Reading a minibinder's interface with glutaredoxin 2

The starting design is an 81-residue minibinder that rests its first, fourth and fifth helices against glutaredoxin 2 from Pseudomonadota.

Target: MIWQLYGTVGCHLCELAIAELTKAQKIADITWEYVDIATFDNPLTHAWSDKIPVLVTQNHTLFYPFSVMDILACL

Starting design: NNAIKARIFRENWRVLMRNHPKKAERIVNRVFKKHGVEAESPEEVVEKVSDEIAEEAMRAFLKEKGLPEKYFERLVELALA

A model of the two together, with the target as the first chain:
């Protein structure tokens, strides 16, 4: 499964979340993609517009702040 | 003084407790009680942890999640790099 990090361009907290995901990728086998909520017009991502960054995995939805260990805990 | 493991614990544990409160509580109760660490609040626990206790707690968290304990070693390596 490919994990999805929801965010926008110019989002400072999203940059911090990307940095944490990058650290987690150096530890474990994680595949993820960035999803720009401005390019997807649906009720779910619209509801998250003031809560980004949001990490969506197979079984978890994490709202920032989250750490490398929180990310690993989604495996 | 090399407190790198305690620092990793402090950076991660508050968020782990928020996101995984029952598991974090079990680990604190088991590991910290085993080492005679008694604290009146979660914040006090974080400030008093040694490297040895931090490593044991973080490895216990990984083990309870079914994740390799060696991931903690990799976290330490990243922090030292």
């Amino acid at each position: 499964m490919i994990w999805q990090l929801y965010g926008t361009v110019g989002c400072h907290l999203c940059e911090l979340a990307i940095a944490e995901l990058t650290k987690a990728q150096k530890i474990a086998d994680i595949t993820w993609e960035y999803v720009d909520i401005a390019t997807f017009d649906n009720p779910l991502t619209h509801a998250w517009s003031d809560k980004i960054p949001v990490l969506v995995t197979q079984n978890h939805t994490l709202f920032y702040p989250f750490s490398v260990m929180d990310i690993l805990a989604c495996l | 003084n090399n407190a790198i493991k305690a620092r990793i614990f402090r950076e991660n544990w508050r968020v782990l407790m928020r996101n995984h409160p029952k598991k974090a509580e079990r680990i604190v109760n088991r590991v910290f009680k085993k080492h005679g660490v008694e604290a009146e609040s979660p914040e006090e626990v974080v400030e008093k942890v040694s490297d040895e206790i931090a490593e044991e707690a973080m490895r216990a968290f990984l083990k309870e999640k079914g994740l390799p304990e060696k991931y903690f070693e990799r976290l330490v390596e990243l922090a030292l790099a």

The binder's first helix meets the target from Pro65 to Asp70, its fourth covers target Met69 and Ala73, and its fifth lies across target Ile27. All structures here are modeled, and every binding outcome is a prediction drawn from them, not a measurement.

What's the likely effect of p.Met58Leu? Likely a large loss in binding. Binder Met58 lies against target Met69, but the leucine design cannot be placed reliably, so its contacts offer no explanation. The starting design remains the current lead.

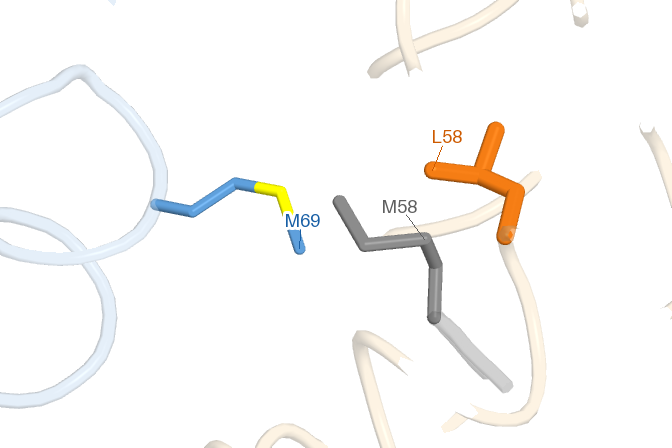
The mutation p.Met58Leu beside target Met69, with the old side chain gray, the new one orange and target residues blue. Here and below, any dashes link polar atoms that lie close in one sampled model; the text goes by what most predictions agree on, which may be fewer bonds.

How does a design with p.Asn12Val, p.Val15Asn and p.Tyr71Trp compare with the current lead? It is predicted to bind far more weakly. Binder Asn12 hydrogen-bonds to target Ser67 and the Met69 backbone, Val15 touches target Phe66 and Asp70, and Tyr71 covers target Ile27, Ala28 and Leu72. Valine's side chain cannot hydrogen-bond, which may matter, but no dependable pose emerges and no mutation can be singled out.

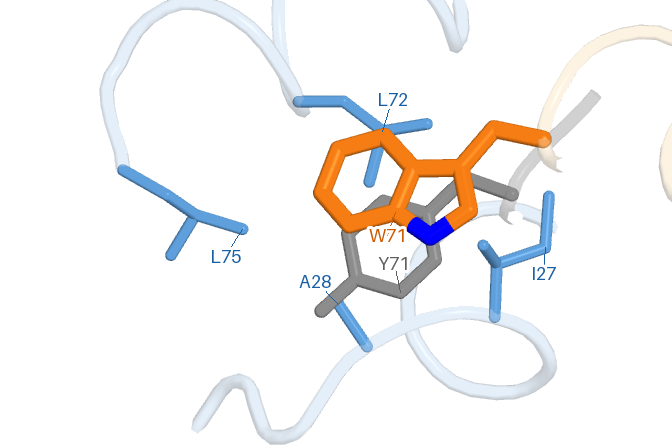
The p.Tyr71Trp site beside target Ile27, Ala28, Leu72 and Leu75.

Does binding get worse or better with p.Val15Ser? Much better, most likely. In the first helix, valine's contact with target Phe66 and Asp70 gives way to a hydrogen bond to Asp70. A small hydroxyl probably suits that carboxylate better than methyl groups do. This design becomes the current lead.

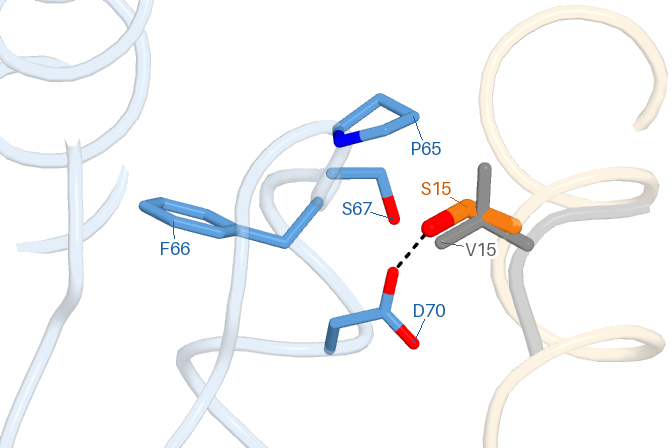
The p.Val15Ser site beside target Pro65, Phe66, Ser67 and Asp70.

Is binding lower or higher after p.Phe61His, p.Lys65Arg and p.Arg74Leu? Neither; the prediction is essentially the same. Binder Arg65 forms a salt bridge with target Asp70, and Glu11 another with target Lys23. However, His61 loses target Ala73, Leu74 loses the hydrogen bond to target Ile27's backbone, and some first-helix contacts disappear. Gains may offset losses, and the current lead stays.

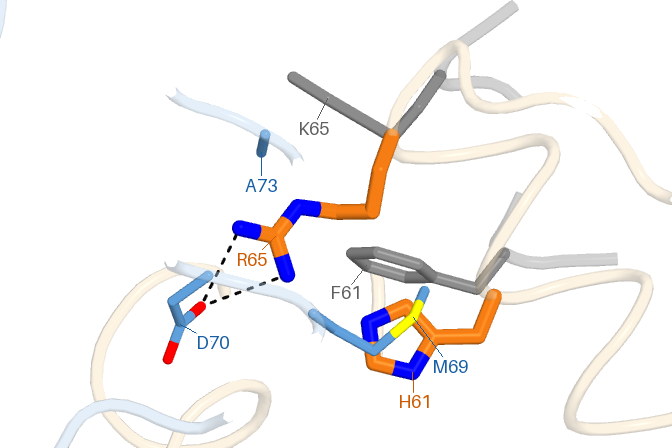
The p.Lys65Arg and p.Phe61His sites near target Met69, Asp70 and Ala73, with the old binder overlaid on the new pose.

Which word describes the predicted consequence of p.Asn19Ser, p.Lys65Tyr and p.Tyr71Phe? Decline. Binder Ser19 and Phe71 preserve their predecessors' contacts, while Tyr65 reaches target Met69 and binder Phe61 loses it. The added ring may crowd that packing, though its effect is not isolated.

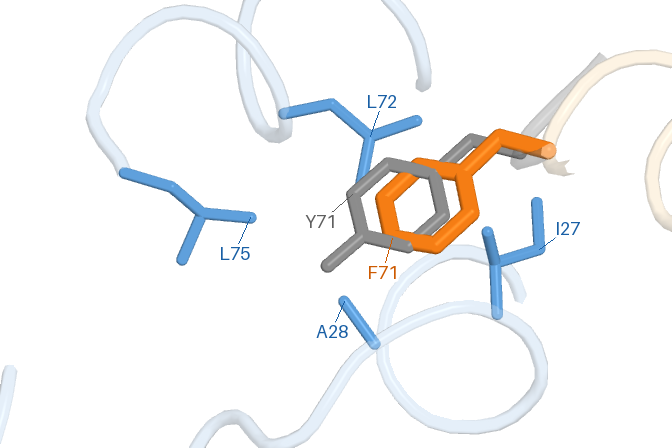
The p.Tyr71Phe site beside target Ile27, Ala28, Leu72 and Leu75.

What's the likely effect of p.Met58Leu with p.Ala81Gln? Likely a gain in binding. Leu58 still touches target Met69, the terminal Gln81 grazes target Lys26 where alanine had no lasting contact, and binder Asn12 gains a hydrogen bond to target Val68's backbone. Leu58 fared badly alone, so its effect seems to depend on context, here Ser15 and Gln81. Both mutations join the current lead.

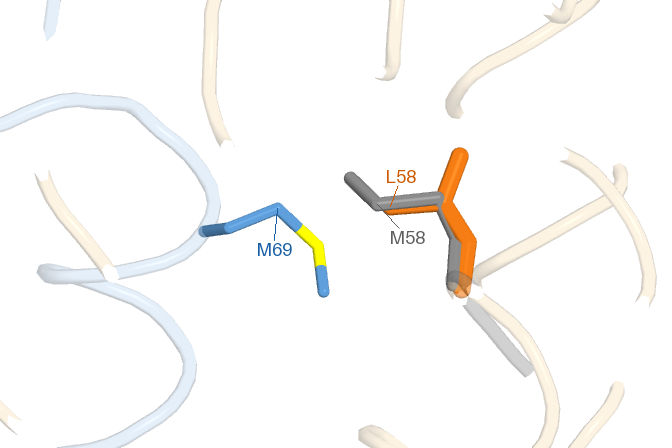
The p.Met58Leu site beside target Met69.

How does the p.Leu78Val design compare with the current lead? It is expected to bind about equally well. This fifth-helix position keeps target Lys23 and Lys26 and adds Ile27, so a shorter side chain seems sufficient. Leucine stays.

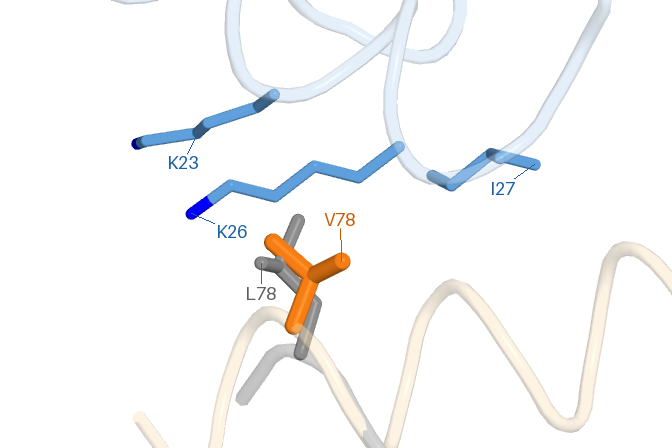
The p.Leu78Val site beside target Lys23, Lys26 and Ile27.

Does binding get worse or better with p.Leu78Glu? Most likely neither. Glutamate lies against target Lys23 and Lys26 as leucine does, forming no salt bridge despite the opposite charges. Binder Gln81 gains a hydrogen bond to target Lys26, but the current lead is unchanged.

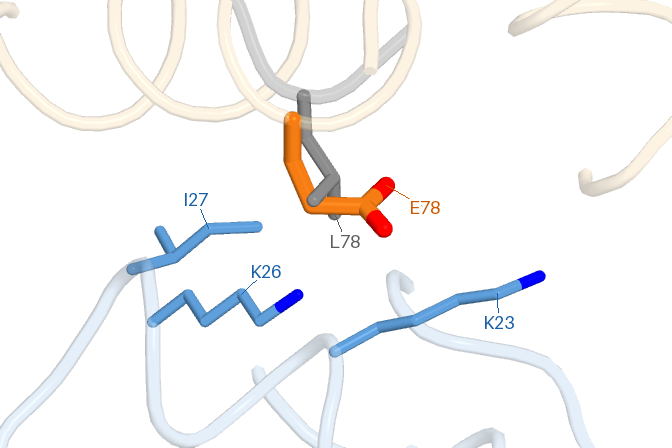
The p.Leu78Glu site beside target Lys23, Lys26 and Ile27.

Is binding lower or higher after p.Leu62Ala? Far lower, by prediction. The binder's fourth-helix Leu62 presses on target Met69, which alanine no longer steadily reaches. Binder Leu16 also loses Met69, and Leu67 loses target Leu75, suggesting that the missing bulk loosens the surrounding hydrophobic cluster.

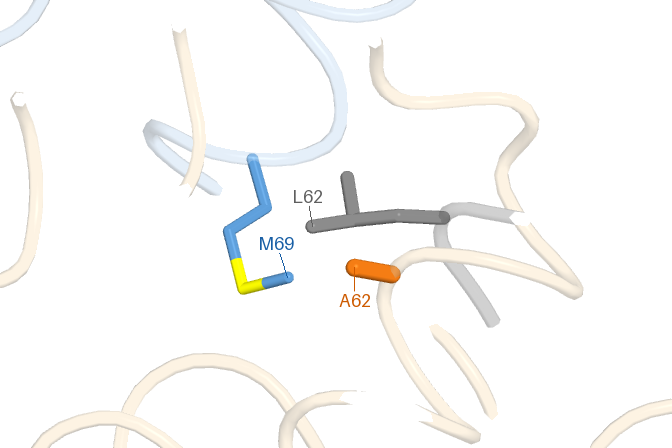
The p.Leu62Ala site near target Met69, with the old binder overlaid on the new pose.

Which word describes the predicted consequence of p.Leu67Phe? Decline, and a steep one. This loop residue still touches target Leu72 and Leu75, but binder Asn12 loses its hydrogen bonds to the backbone of target Val68 and Met69. Binder His20 and Lys23 gain contacts, so the larger ring may shift how the whole binder sits.

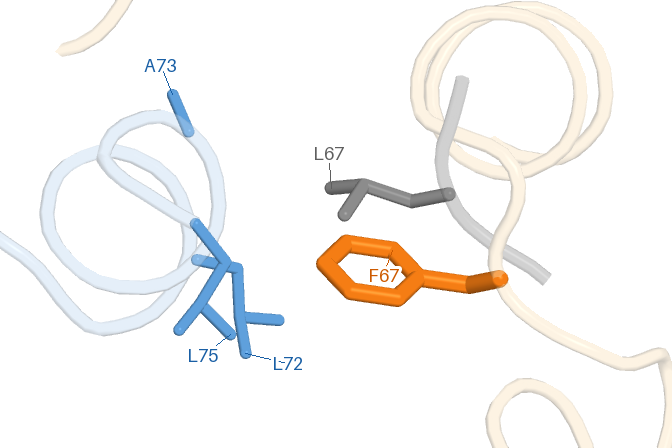
The p.Leu67Phe site beside target Leu72, Ala73 and Leu75.

What's the likely effect of p.Asn19Arg, p.His20Phe and p.Lys65Met? Likely no real change. Arg19 forms a salt bridge with target Asp70, already asparagine's hydrogen-bond partner, and Phe20 and Met65 rest on target Ala73. Binder Leu58 loses target Met69, perhaps canceling any benefit. These mutations are not kept.

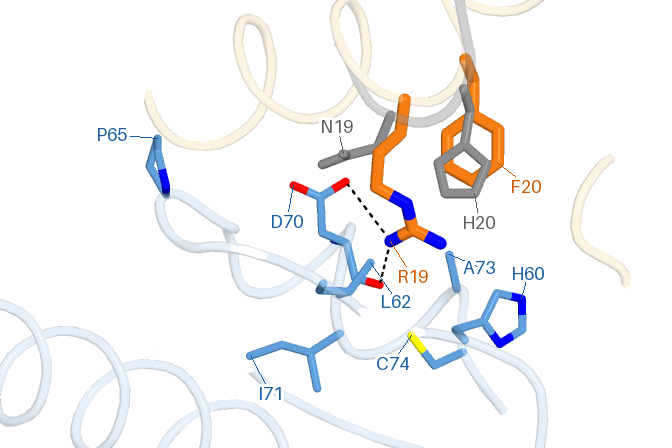
The p.Asn19Arg and p.His20Phe sites near target Leu62, Pro65, Asp70 and Ala73.

How does the p.Leu16His design compare with the current lead? It is predicted to bind far more weakly. First-helix Leu16 nestles against target Met69 and Asp70; histidine keeps Met69 and hydrogen-bonds to Asp70. That bond apparently cannot repay the cost of placing a polar ring beside the methionine.

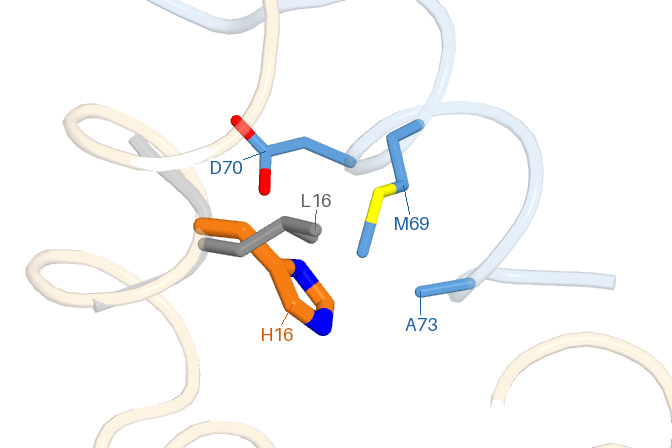
The p.Leu16His site beside target Met69, Asp70 and Ala73.

Does binding get worse or better with p.Leu16Lys, p.Leu67Ile and p.Leu78Tyr? Much worse, most likely. The replaced leucines touch target Met69 and Asp70, Leu72 and Leu75, and Lys23 and Lys26, respectively. A charge beside Met69 is a plausible cause, but the mutations come together and the new pose is uncertain.

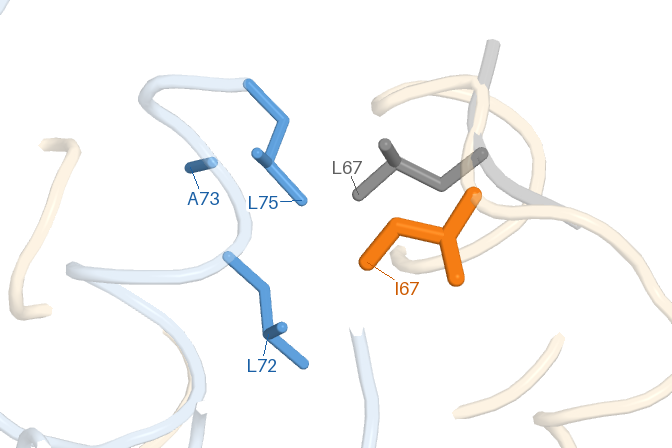
The p.Leu67Ile site near target Leu72, Ala73 and Leu75, with the variant overlaid on the earlier pose.

Is binding lower or higher after p.Ser15Lys and p.Leu16Lys? It is expected to be far lower. In the current lead, Ser15 only skims target Pro65, Phe66, Ser67 and Asp70, while Leu16 covers target Met69. Long, charged side chains may fit poorly here even with Asp70 nearby, though there is no trustworthy pose to check.

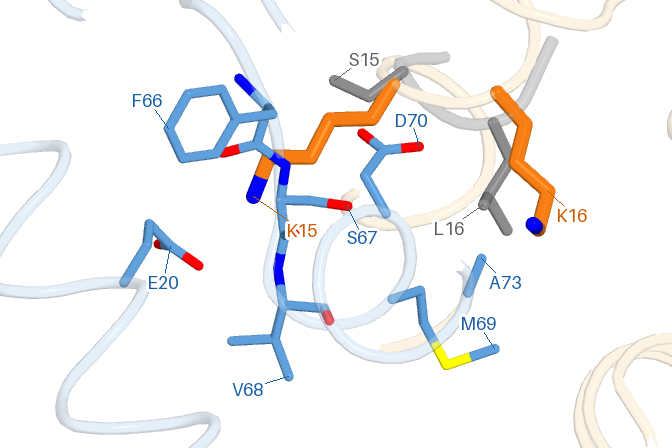
The p.Ser15Lys and p.Leu16Lys sites near target Phe66, Ser67, Met69 and Asp70, with the variant overlaid on the earlier pose.

Which word describes the predicted consequence of p.Asn19Lys and p.Arg74Leu? Decline, by a wide margin. Lys19 trades the hydrogen bond to target Asp70 for one to the Pro65 backbone, and Leu74 touches target Ile27 without bonding to it. Leu74 appeared in an earlier neutral design, which casts suspicion on lysine, but that design also lost the Asp70 bond, so the contacts leave the cause open.

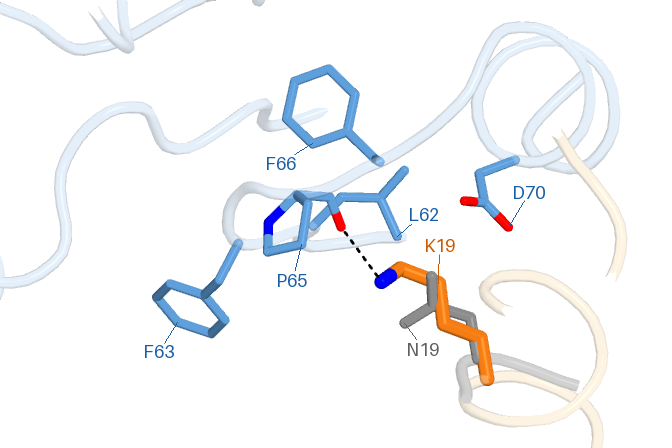
The p.Asn19Lys site beside target Pro65, Phe66 and Asp70.

What's the likely effect of p.His20Thr, p.Glu38Lys and p.Leu78Val? Likely a gain in binding. Val78 adds target Ile27, while the binder's loop residues Thr20 and Lys38 make no lasting target contact. Elsewhere, binder Leu75 meets target Met69, and Ser15 and Gln81 hydrogen-bond to target Ser67 and Lys26, respectively. Since Val78 alone was neutral, the loop mutations may help indirectly. All three are kept.

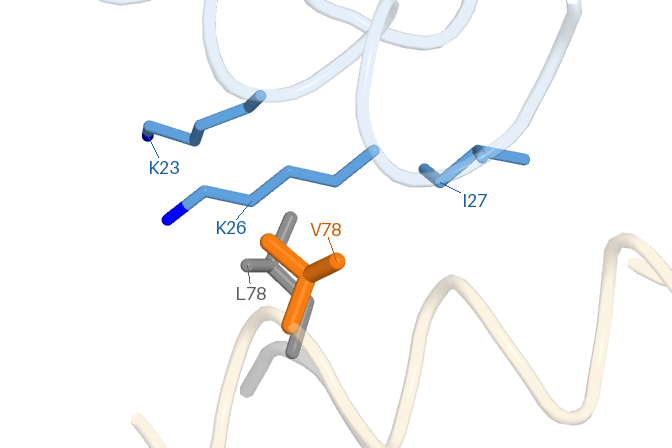
The p.Leu78Val site beside target Lys23, Lys26 and Ile27.

This last design ranks best overall, with a confidently modeled interface and far better predicted binding than the start. It carries p.Val15Ser, p.His20Thr, p.Glu38Lys, p.Met58Leu, p.Leu78Val and p.Ala81Gln.

Final design: NNAIKARIFRENWRSLMRNTPKKAERIVNRVFKKHGVKAESPEEVVEKVSDEIAEEALRAFLKEKGLPEKYFERLVEVALQ

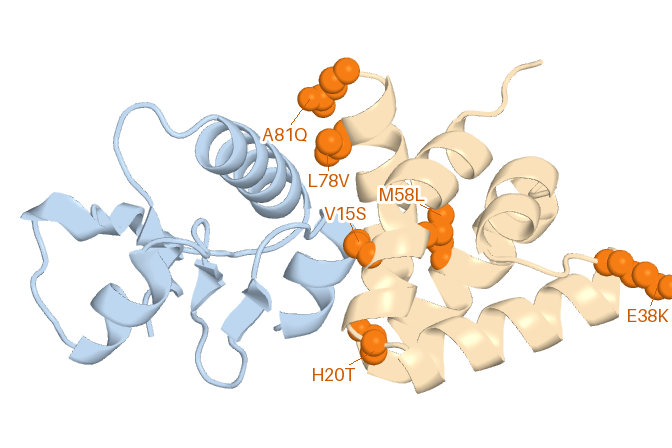
The final complex, with the target pale blue, the binder pale orange and side chains differing from the start as orange spheres.

The predictions favor a hydrophobic cradle for target Met69, built from binder Leu16, Leu58, Phe61 and Leu62. Beside it, they favor compact polar side chains, binder Asn12, Ser15 and Asn19, hydrogen-bonding to the target from Ser67 to Asp70. Binder Leu67 covers target Leu72 and Leu75, while binder Tyr71, Arg74 and Leu75 gather around target Ile27. Binder position 78 is forgiving, accepting leucine, valine or glutamate.

On the binder, the predictions argue against valine at 15, polar or charged residues at 16, shrinking Leu62 and putting phenylalanine at 67. An added salt bridge or hydrogen bond does not ensure a predicted gain, so the favored approach is to keep the packing around target Met69 intact and place polar contacts along its edge.